A nanobody against an antibiotic biosynthesis monooxygenase

The chemical problem at this site was to satisfy two kinds of surface at once. Nonpolar side chains, which favor being covered, lay close to lysines, aspartates and an arginine, which are costly to take out of water unless they find polar partners. The target was an antibiotic biosynthesis monooxygenase from Desulfovibrionaceae, and the binder was a nanobody of 117 residues. All structures and outcomes here were computed predictions, with no assay behind them.

Target sequence: METICVHVLFEARPGFGDRLAKVLLRLQDNSRKDSGCLQYDMHRLPDDPDQFMLYERWESQELLDAHLGAEHLAGVQKEMADVLVDKPLITIWNPLKGE

Starting nanobody: QVQLQESGGGLVQAGGSLRLSCAASGSISSNGLMGWYRQAPGKQRELVAVILDDTTSYADSVKGRFTISRDNAKNTVYLQMDSLRPEDTAVYYCNAFWFFNPNADYWGQGTQVTVSS

Modelled complex:
């Protein structure tokens, strides 16, 4: 099985960064408990408090798919609907292997 | 697999109203969002309104004038646009999406709304 890497950018509506941060920290805590989660780390842009970045690593595509169907994500999506400027930008990556 | 078809666009005078409809064929997950985007000539596409269950959200430029709603029996989402202004002129797109799954992002063909002064 190959590790799946995920990079996500979030943009809160102007002035909603602190509200988004609280939601994202809850998402982080819950996602780290989901089976197959190897890494799930939220970051905030230093010069724009309304922009955030998430980096994820998962043991397999199957476990990532199970995470995407988890009930705690559905709750987070409802909270984010009034806070985000637009859809998060999500990209999927493979690890770059040496040797 | 979801197909979306918009209708209800047209030419209207400033201060008037239009109601856009978006009929969905296929199954949208209970956690999926539906909404409306618009793109005016020479401008970036912008989010206008979204609905998920009982939760609605609007761009600041349309709050108080536009209302998003849905009829689950008809699998249809509506955008009621009141107090229209010339700056509301754009192609309006229906969109069904999920914040955490980039492969679940479906678009209609768009419907033109033109607001004359």
């Amino acid at each position: 099985m190959e590790t799946i890497c995920v990079h996500v950018l979030f943009e809160a509506r102007p002035g909603f960064g602190d509200r988004l941060a609280k939601v994202l920290l809850r998402l982080q805590d819950n996602s780290r408990k989901d089976s197959g989660c190897l890494q799930y780390d939220m970051h905030r842009l230093p010069d724009d408090p309304d922009q955030f970045m998430l980096y994820e690593r998962w043991e397999s595509q199957e476990l990532l798919d199970a995470h995407l169907g988890a009930e705690h994500l559905a709750g987070v999506q409802k909270e984010m609907a009034d806070v985000l400027v637009d859809k998060p930008l999500i990209t999927i990556w493979n690890p770059l292997k040496g040797e | 697999q979801v197909q979306l078809q918009e209708s209800g666009g047209g030419l209207v005078q400033a201060g008037g109203s239009l109601r856009l409809s978006c009929a969905a064929s296929g199954s949208i997950s209970s956690n999926g969002l539906m909404g409306w985007y618009r793109q005016a000539p020479g401008k970036q596409r912008e989010l206008v309104a979204v609905i998920l269950d009982d939760t609605t959200s609007y761009a600041d430029s349309v709050k108080g004038r536009f209302t998003i709603s849905r009829d689950n029996a008809k699998n249809t989402v509506y955008l009621q646009m009141d107090s229209l202004r010339p700056e509301d002129t754009a192609v309006y797109y229906c969109n069904a999406f999920w914040f955490f799954n980039p492969n679940a992002d479906y678009w209609g063909q768009g419907t033109q709304v033109t607001v004359s002064s």

Residues were numbered sequentially along each chain, without an antibody numbering scheme. In the starting model, the binder's CDR3 loop reached a nonpolar patch around target Phe10, Leu27, Leu73 and Met80, while CDR1 and CDR2 lay along the helix carrying Gln77 and Lys78. Framework and CDR3 residues met the target loop bearing Asp86 and Lys87. Each mutant was compared with the reference, meaning the best design up to that point.

1. Leucine in place of Phe100, in CDR3, was predicted to be tolerated, with no real gain or loss. The phenylalanine had touched target Phe10, Leu27, Leu73, Val76, Gln77 and Met80. Leucine gave up Val76 and Gln77 but kept the rest, which suggested that this patch did not require an aromatic ring. The starting design remained the reference.

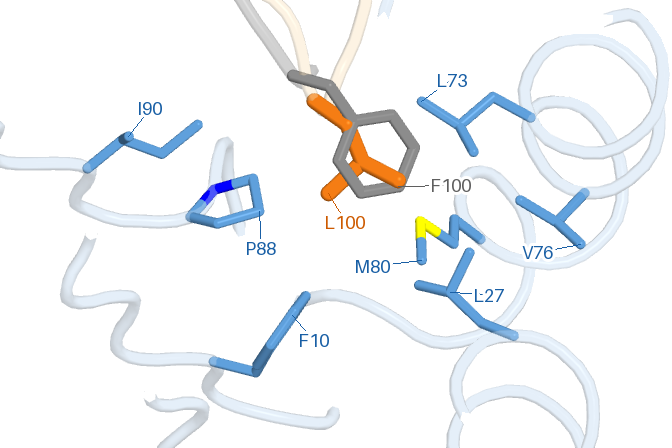
Leucine in place of Phe100 near target Phe10, Leu27, Leu73 and Met80, with the old side chain gray, the new one orange and target residues blue. The close-ups each come from a single predicted structure, whose polar contacts are dashed; the text follows the consensus of the predictions, so the two can differ.

2. Tyrosine in place of Phe99, also in CDR3, was computed to be favorable. Both rings lay against target Gln77, Met80, Ala81, Leu84, Lys87 and Pro88, and both residues made a backbone hydrogen bond to Gln77. A hydroxyl may have suited these partly polar surroundings, but no new contact accounted for the gain. This mutant became the reference.

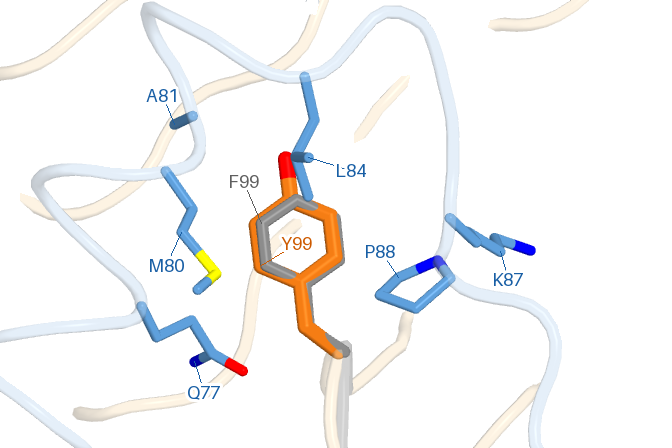
Tyrosine in place of Phe99, among target Gln77, Met80, Ala81, Leu84, Lys87 and Pro88.

3. With leucine in place of Gly32 in CDR1, aspartate in place of Thr55 in CDR2 and glycine in place of Pro102 in CDR3, the modelled interface deteriorated sharply. Gly32 had grazed target Gln77, whereas leucine found no lasting partner. Thr55 had rested against target Lys78 and Pro102 against Ile90, and their replacements only brushed those residues. Lost packing or a looser CDR3 could have contributed, but no single substitution could be blamed. None was kept.

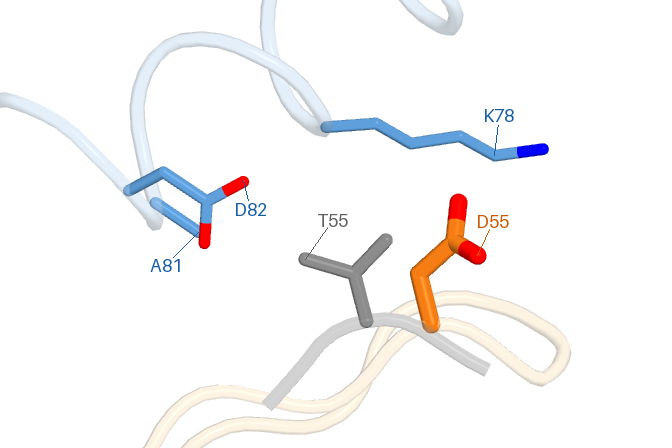
Aspartate in place of Thr55, beside target Lys78, Ala81 and Asp82.

4. Valine in place of Thr55 made the nanobody more likely to bind, by the model. Valine has nearly the shape of threonine, with a methyl for the hydroxyl. It kept the contact with target Lys78 and added Asp82, which the binder's Ser57 now touched as well. Charged residues have hydrocarbon stems, and a nonpolar group probably fitted better against them. Val55 joined Tyr99 in the reference.

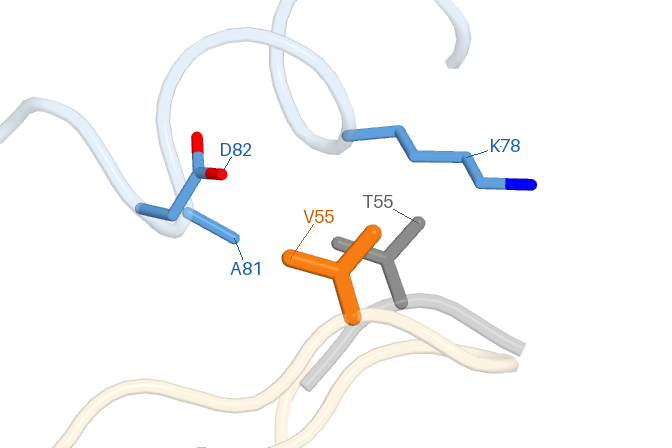
Valine in place of Thr55, with target Lys78, Ala81 and Asp82.

5. Phenylalanine in place of Tyr99 was computed to be unfavorable. The ring kept the same target neighbors, and the backbone bond to Gln77 survived, so the contacts again offered no explanation. The reversal did support the preference for tyrosine, now in the presence of Val55, and Tyr99 stayed.

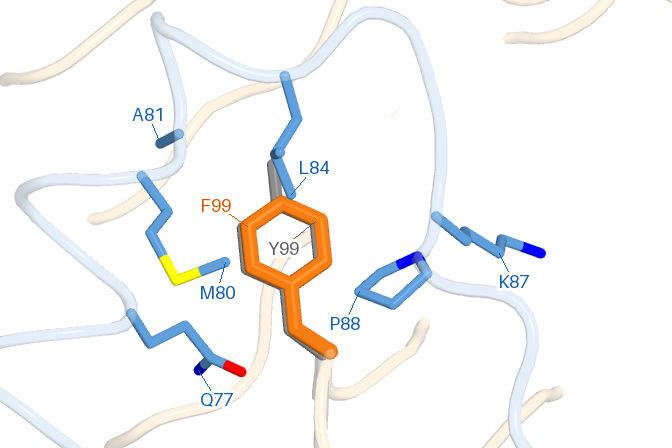
Phenylalanine in place of Tyr99, among target Gln77, Met80, Ala81, Leu84, Lys87 and Pro88.

6. Asparagine in place of Ser57 in CDR2, with lysine in place of Trp98 and leucine in place of Phe100 in CDR3, was predicted to be advantageous. Ser57 had hydrogen-bonded to target Arg13 and touched Asp82; asparagine instead leaned on Arg13 and bonded to the backbone of Ala81. Lysine scarcely reached target Gln77, which the tryptophan had covered, and the binder's Asn31 lost its backbone bond to that glutamine. Leu100 occupied the nonpolar patch without touching Val76. This mutant alone could not apportion the credit, and all three substitutions entered the reference.

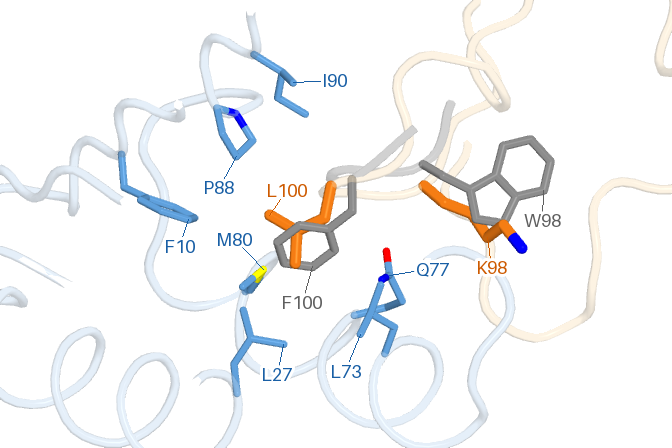
Leucine in place of Phe100 and lysine in place of Trp98, with target Phe10, Leu27, Leu73, Gln77 and Met80.

7. Glutamate in place of Asp53, in CDR2, left the modelled interface about as good as before. The longer acid preserved the salt bridge to target Lys78, though it no longer lay closely along that side chain. The flexible lysine could apparently pair with either acid. The reference kept Asp53.

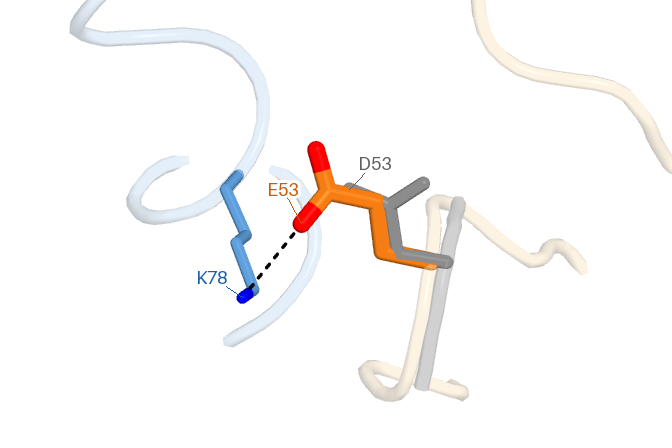
Glutamate in place of Asp53, next to target Lys78.

8. Phenylalanine in place of Leu100 made binding less likely, by the model, and was dropped. The ring regained target Val76 while keeping Phe10, Leu27, Leu73 and Met80, so touching more of the target did not help. Leucine was preferred here, although the two had been level in the starting design. Its advantage therefore seemed to depend on the other substitutions made since then.

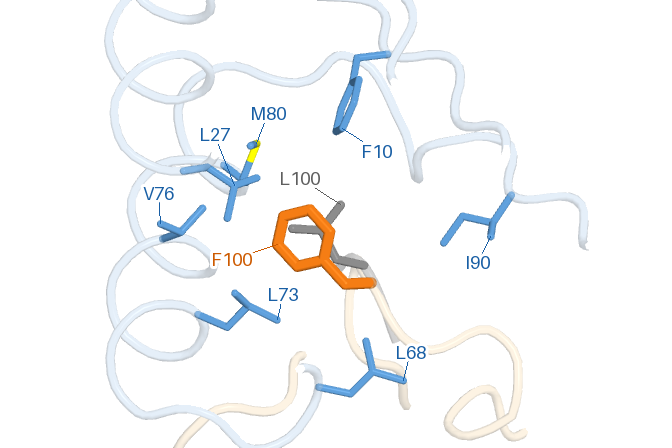
Phenylalanine in place of Leu100, near target Phe10, Leu27, Leu73, Val76 and Met80.

9. Glutamate in place of Asp53, phenylalanine in place of Tyr99 and isoleucine in place of Ala104 in CDR3 were together predicted to be neutral. The salt bridge to target Lys78 persisted, Phe99 reproduced the tyrosine's contacts, and neither residue at 104 engaged the target consistently. The earlier cost of removing the hydroxyl did not appear, for reasons the contacts left unclear. The reference was unchanged.

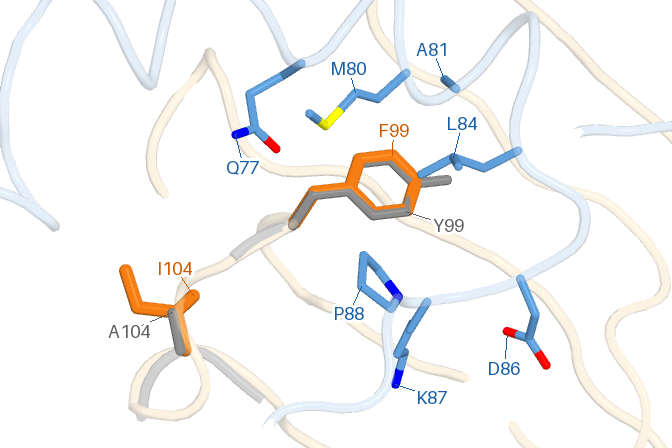
Phenylalanine in place of Tyr99 and isoleucine in place of Ala104, with target Gln77, Met80, Leu84, Lys87 and Pro88.

10. Tyrosine in place of Lys98 was computed to make little difference. The ring settled against target Gln77, which the lysine had hardly reached. Since restoring an aromatic contact brought no gain, this position appeared permissive, and Lys98 was retained.

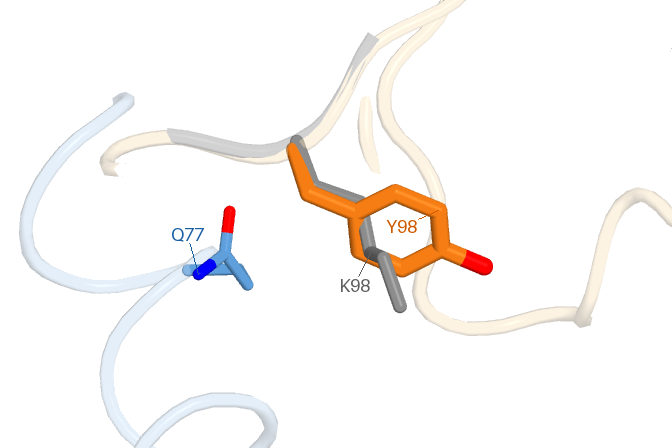
Tyrosine in place of Lys98, beside target Gln77.

11. Tyrosine in place of Phe97, in CDR3, was predicted to be damaging. The new ring still lay against target Lys87, but the binder's Tyr99 lost its own contact with that lysine. The added hydroxyl may have disturbed the arrangement around Lys87, so a substitution that had helped at 99 did not transfer to 97. Phe97 stayed.

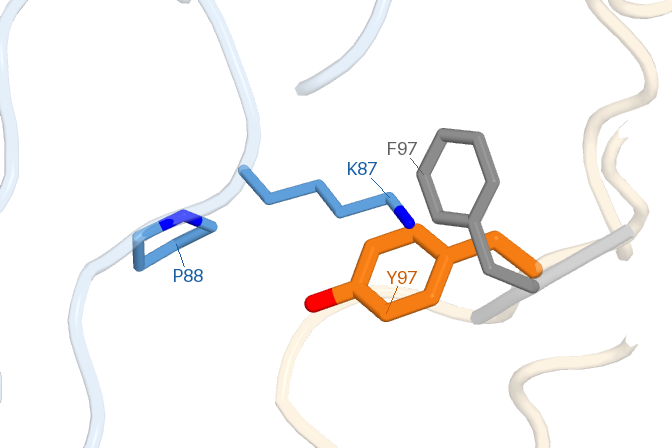
Tyrosine in place of Phe97, with target Lys87 and Pro88.

12. Isoleucine in place of Ala104, now on its own, was tolerated in the prediction but gave no advantage. Neither side chain held a contact with the target, so the extra nonpolar bulk presumably had nothing there to cover. It was not carried forward.

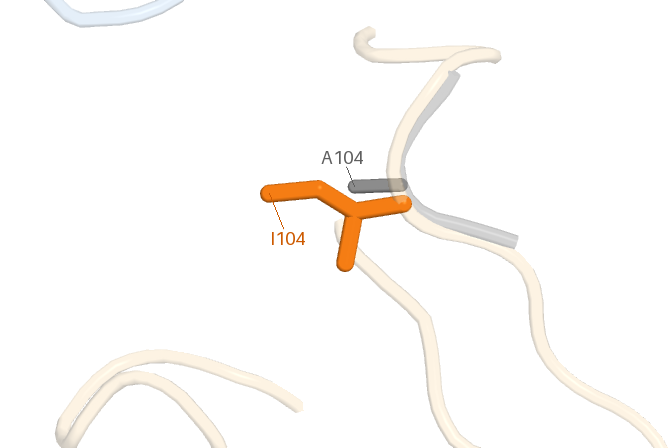
Isoleucine in place of Ala104, with no target residue close enough to be drawn.

13. The mutant with valine in place of Gly32, glutamate in place of Asp53 and phenylalanine in place of Tyr99 was far less likely to bind, by the model. Val32 only grazed target Gln77, and Glu53 kept the salt bridge, but CDR3 shifted. Phe99 lost target Ala81, Leu84 and Lys87 and picked up Val76, while Leu100 traded Met80 for Ile90 and Pro102 reached Ile92. The binder's Asn31 regained its bond to Gln77, and framework Tyr37 no longer rested against Lys87. Because the other two substitutions had been tolerated together in mutant 9, suspicion fell on Val32, perhaps because the fold had little room for a side chain there. That substitution was never tested alone, and the mutant was discarded.

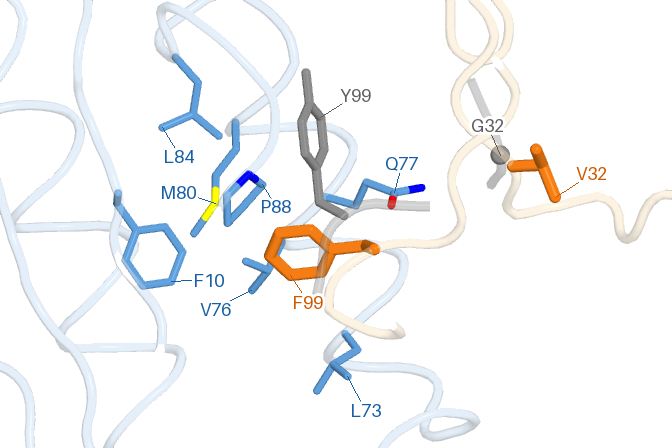
Phenylalanine in place of Tyr99 and valine in place of Gly32, with target Val76, Gln77, Met80, Leu84 and Pro88.

14. Aspartate in place of Phe97 was computed to be strongly unfavorable. It still touched target Lys87 and gained a backbone hydrogen bond to Gln77, but it formed no salt bridge with the lysine. The likely cost was exchanging a broad nonpolar face for a charge with no partner. The reference stood.

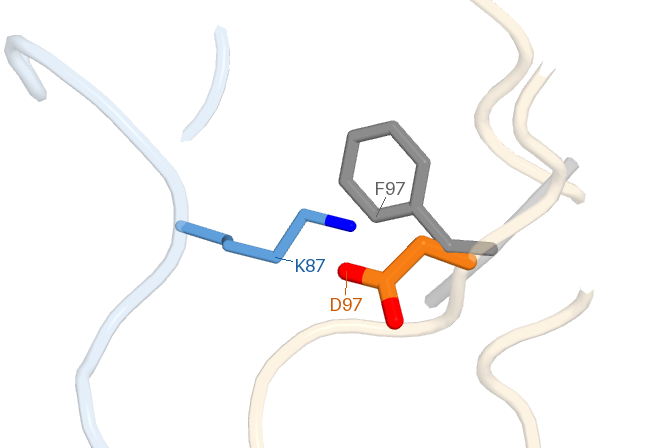
Aspartate in place of Phe97, next to target Lys87.

15. With leucine in place of Phe97, the modelled interface deteriorated severely. Leucine still met target Lys87, but the binder's Tyr37 lost its packing there and Asn95 lost its hydrogen bond. Nonpolar character alone was therefore insufficient. Taken with the tyrosine and aspartate mutants, this suggested that a flat, unsubstituted ring best positioned the lysine among its partners, and Phe97 was kept.

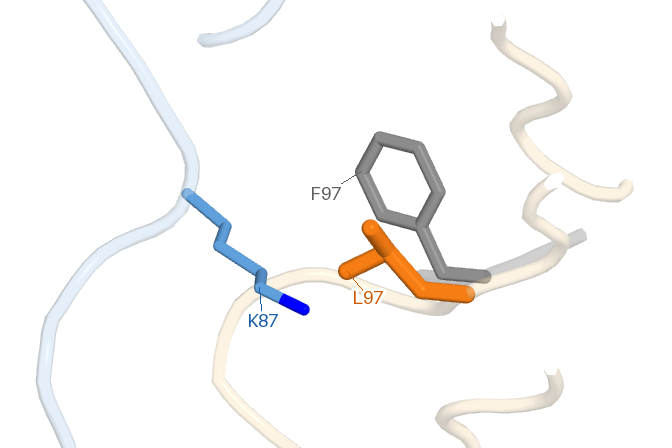
Leucine in place of Phe97, next to target Lys87.

16. Glycine in place of Leu33, in CDR1, was predicted to be tolerated without benefit. The leucine's contact with target Gln77 disappeared, while the binder's Leu52 reached Ala81 and Tyr37 exchanged packing against Lys87 for a hydrogen bond to it. Either these adjustments compensated or the lost contact mattered little. Leu33 remained.

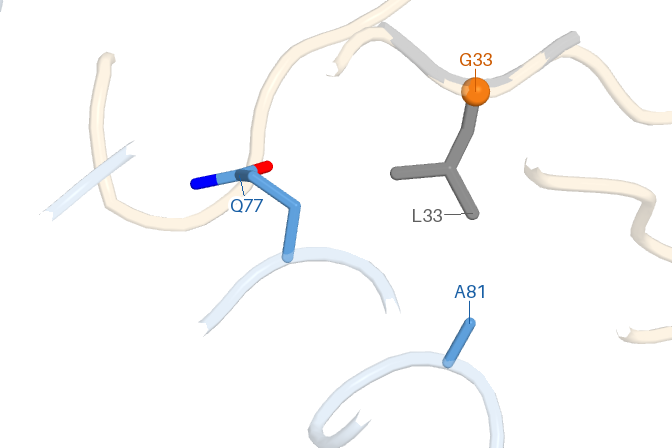
Glycine in place of Leu33, with target Gln77 and Ala81.

The best design overall was mutant 6, which differed from the start by Val55, Asn57, Lys98, Tyr99 and Leu100. By the model, it was far more likely to bind than the starting nanobody, and its interface was predicted with confidence.

Final sequence: QVQLQESGGGLVQAGGSLRLSCAASGSISSNGLMGWYRQAPGKQRELVAVILDDVTNYADSVKGRFTISRDNAKNTVYLQMDSLRPEDTAVYYCNAFKYLNPNADYWGQGTQVTVSS

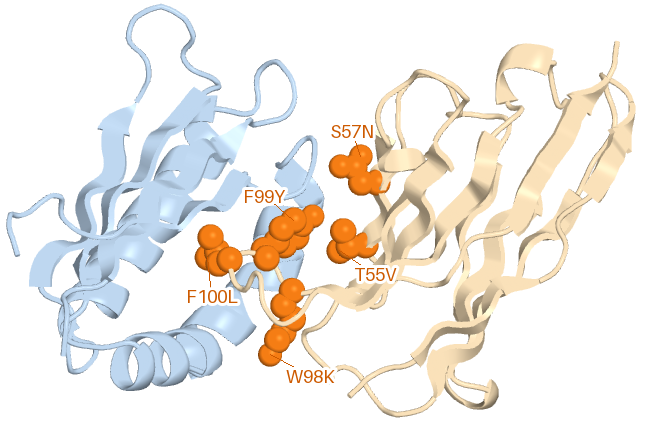
The whole final complex, with the target pale blue, the binder pale orange and the side chains that differ from the start as orange spheres.

The predictions favored a binder anchored by three CDR3 positions: phenylalanine at 97 against target Lys87, an aromatic residue at 99, usually best as tyrosine, between Gln77 and Pro88, and leucine at 100 in the patch of Phe10, Leu27, Leu73 and Met80. Around them, the binder's Tyr37, Asn95 and Asp105 gave target Asp86 and Lys87 polar partners. In CDR2, the model favored nonpolar valine at 55 and accepted either acid at 53 opposite Lys78, while Asn57 fitted without being tested alone. Positions 33, 98 and 104 tolerated the individual changes tried. The predictions argued against replacing Phe97 and, less conclusively, against a bulky side chain at 32 or the loss of Pro102, which were only seen in combined mutants.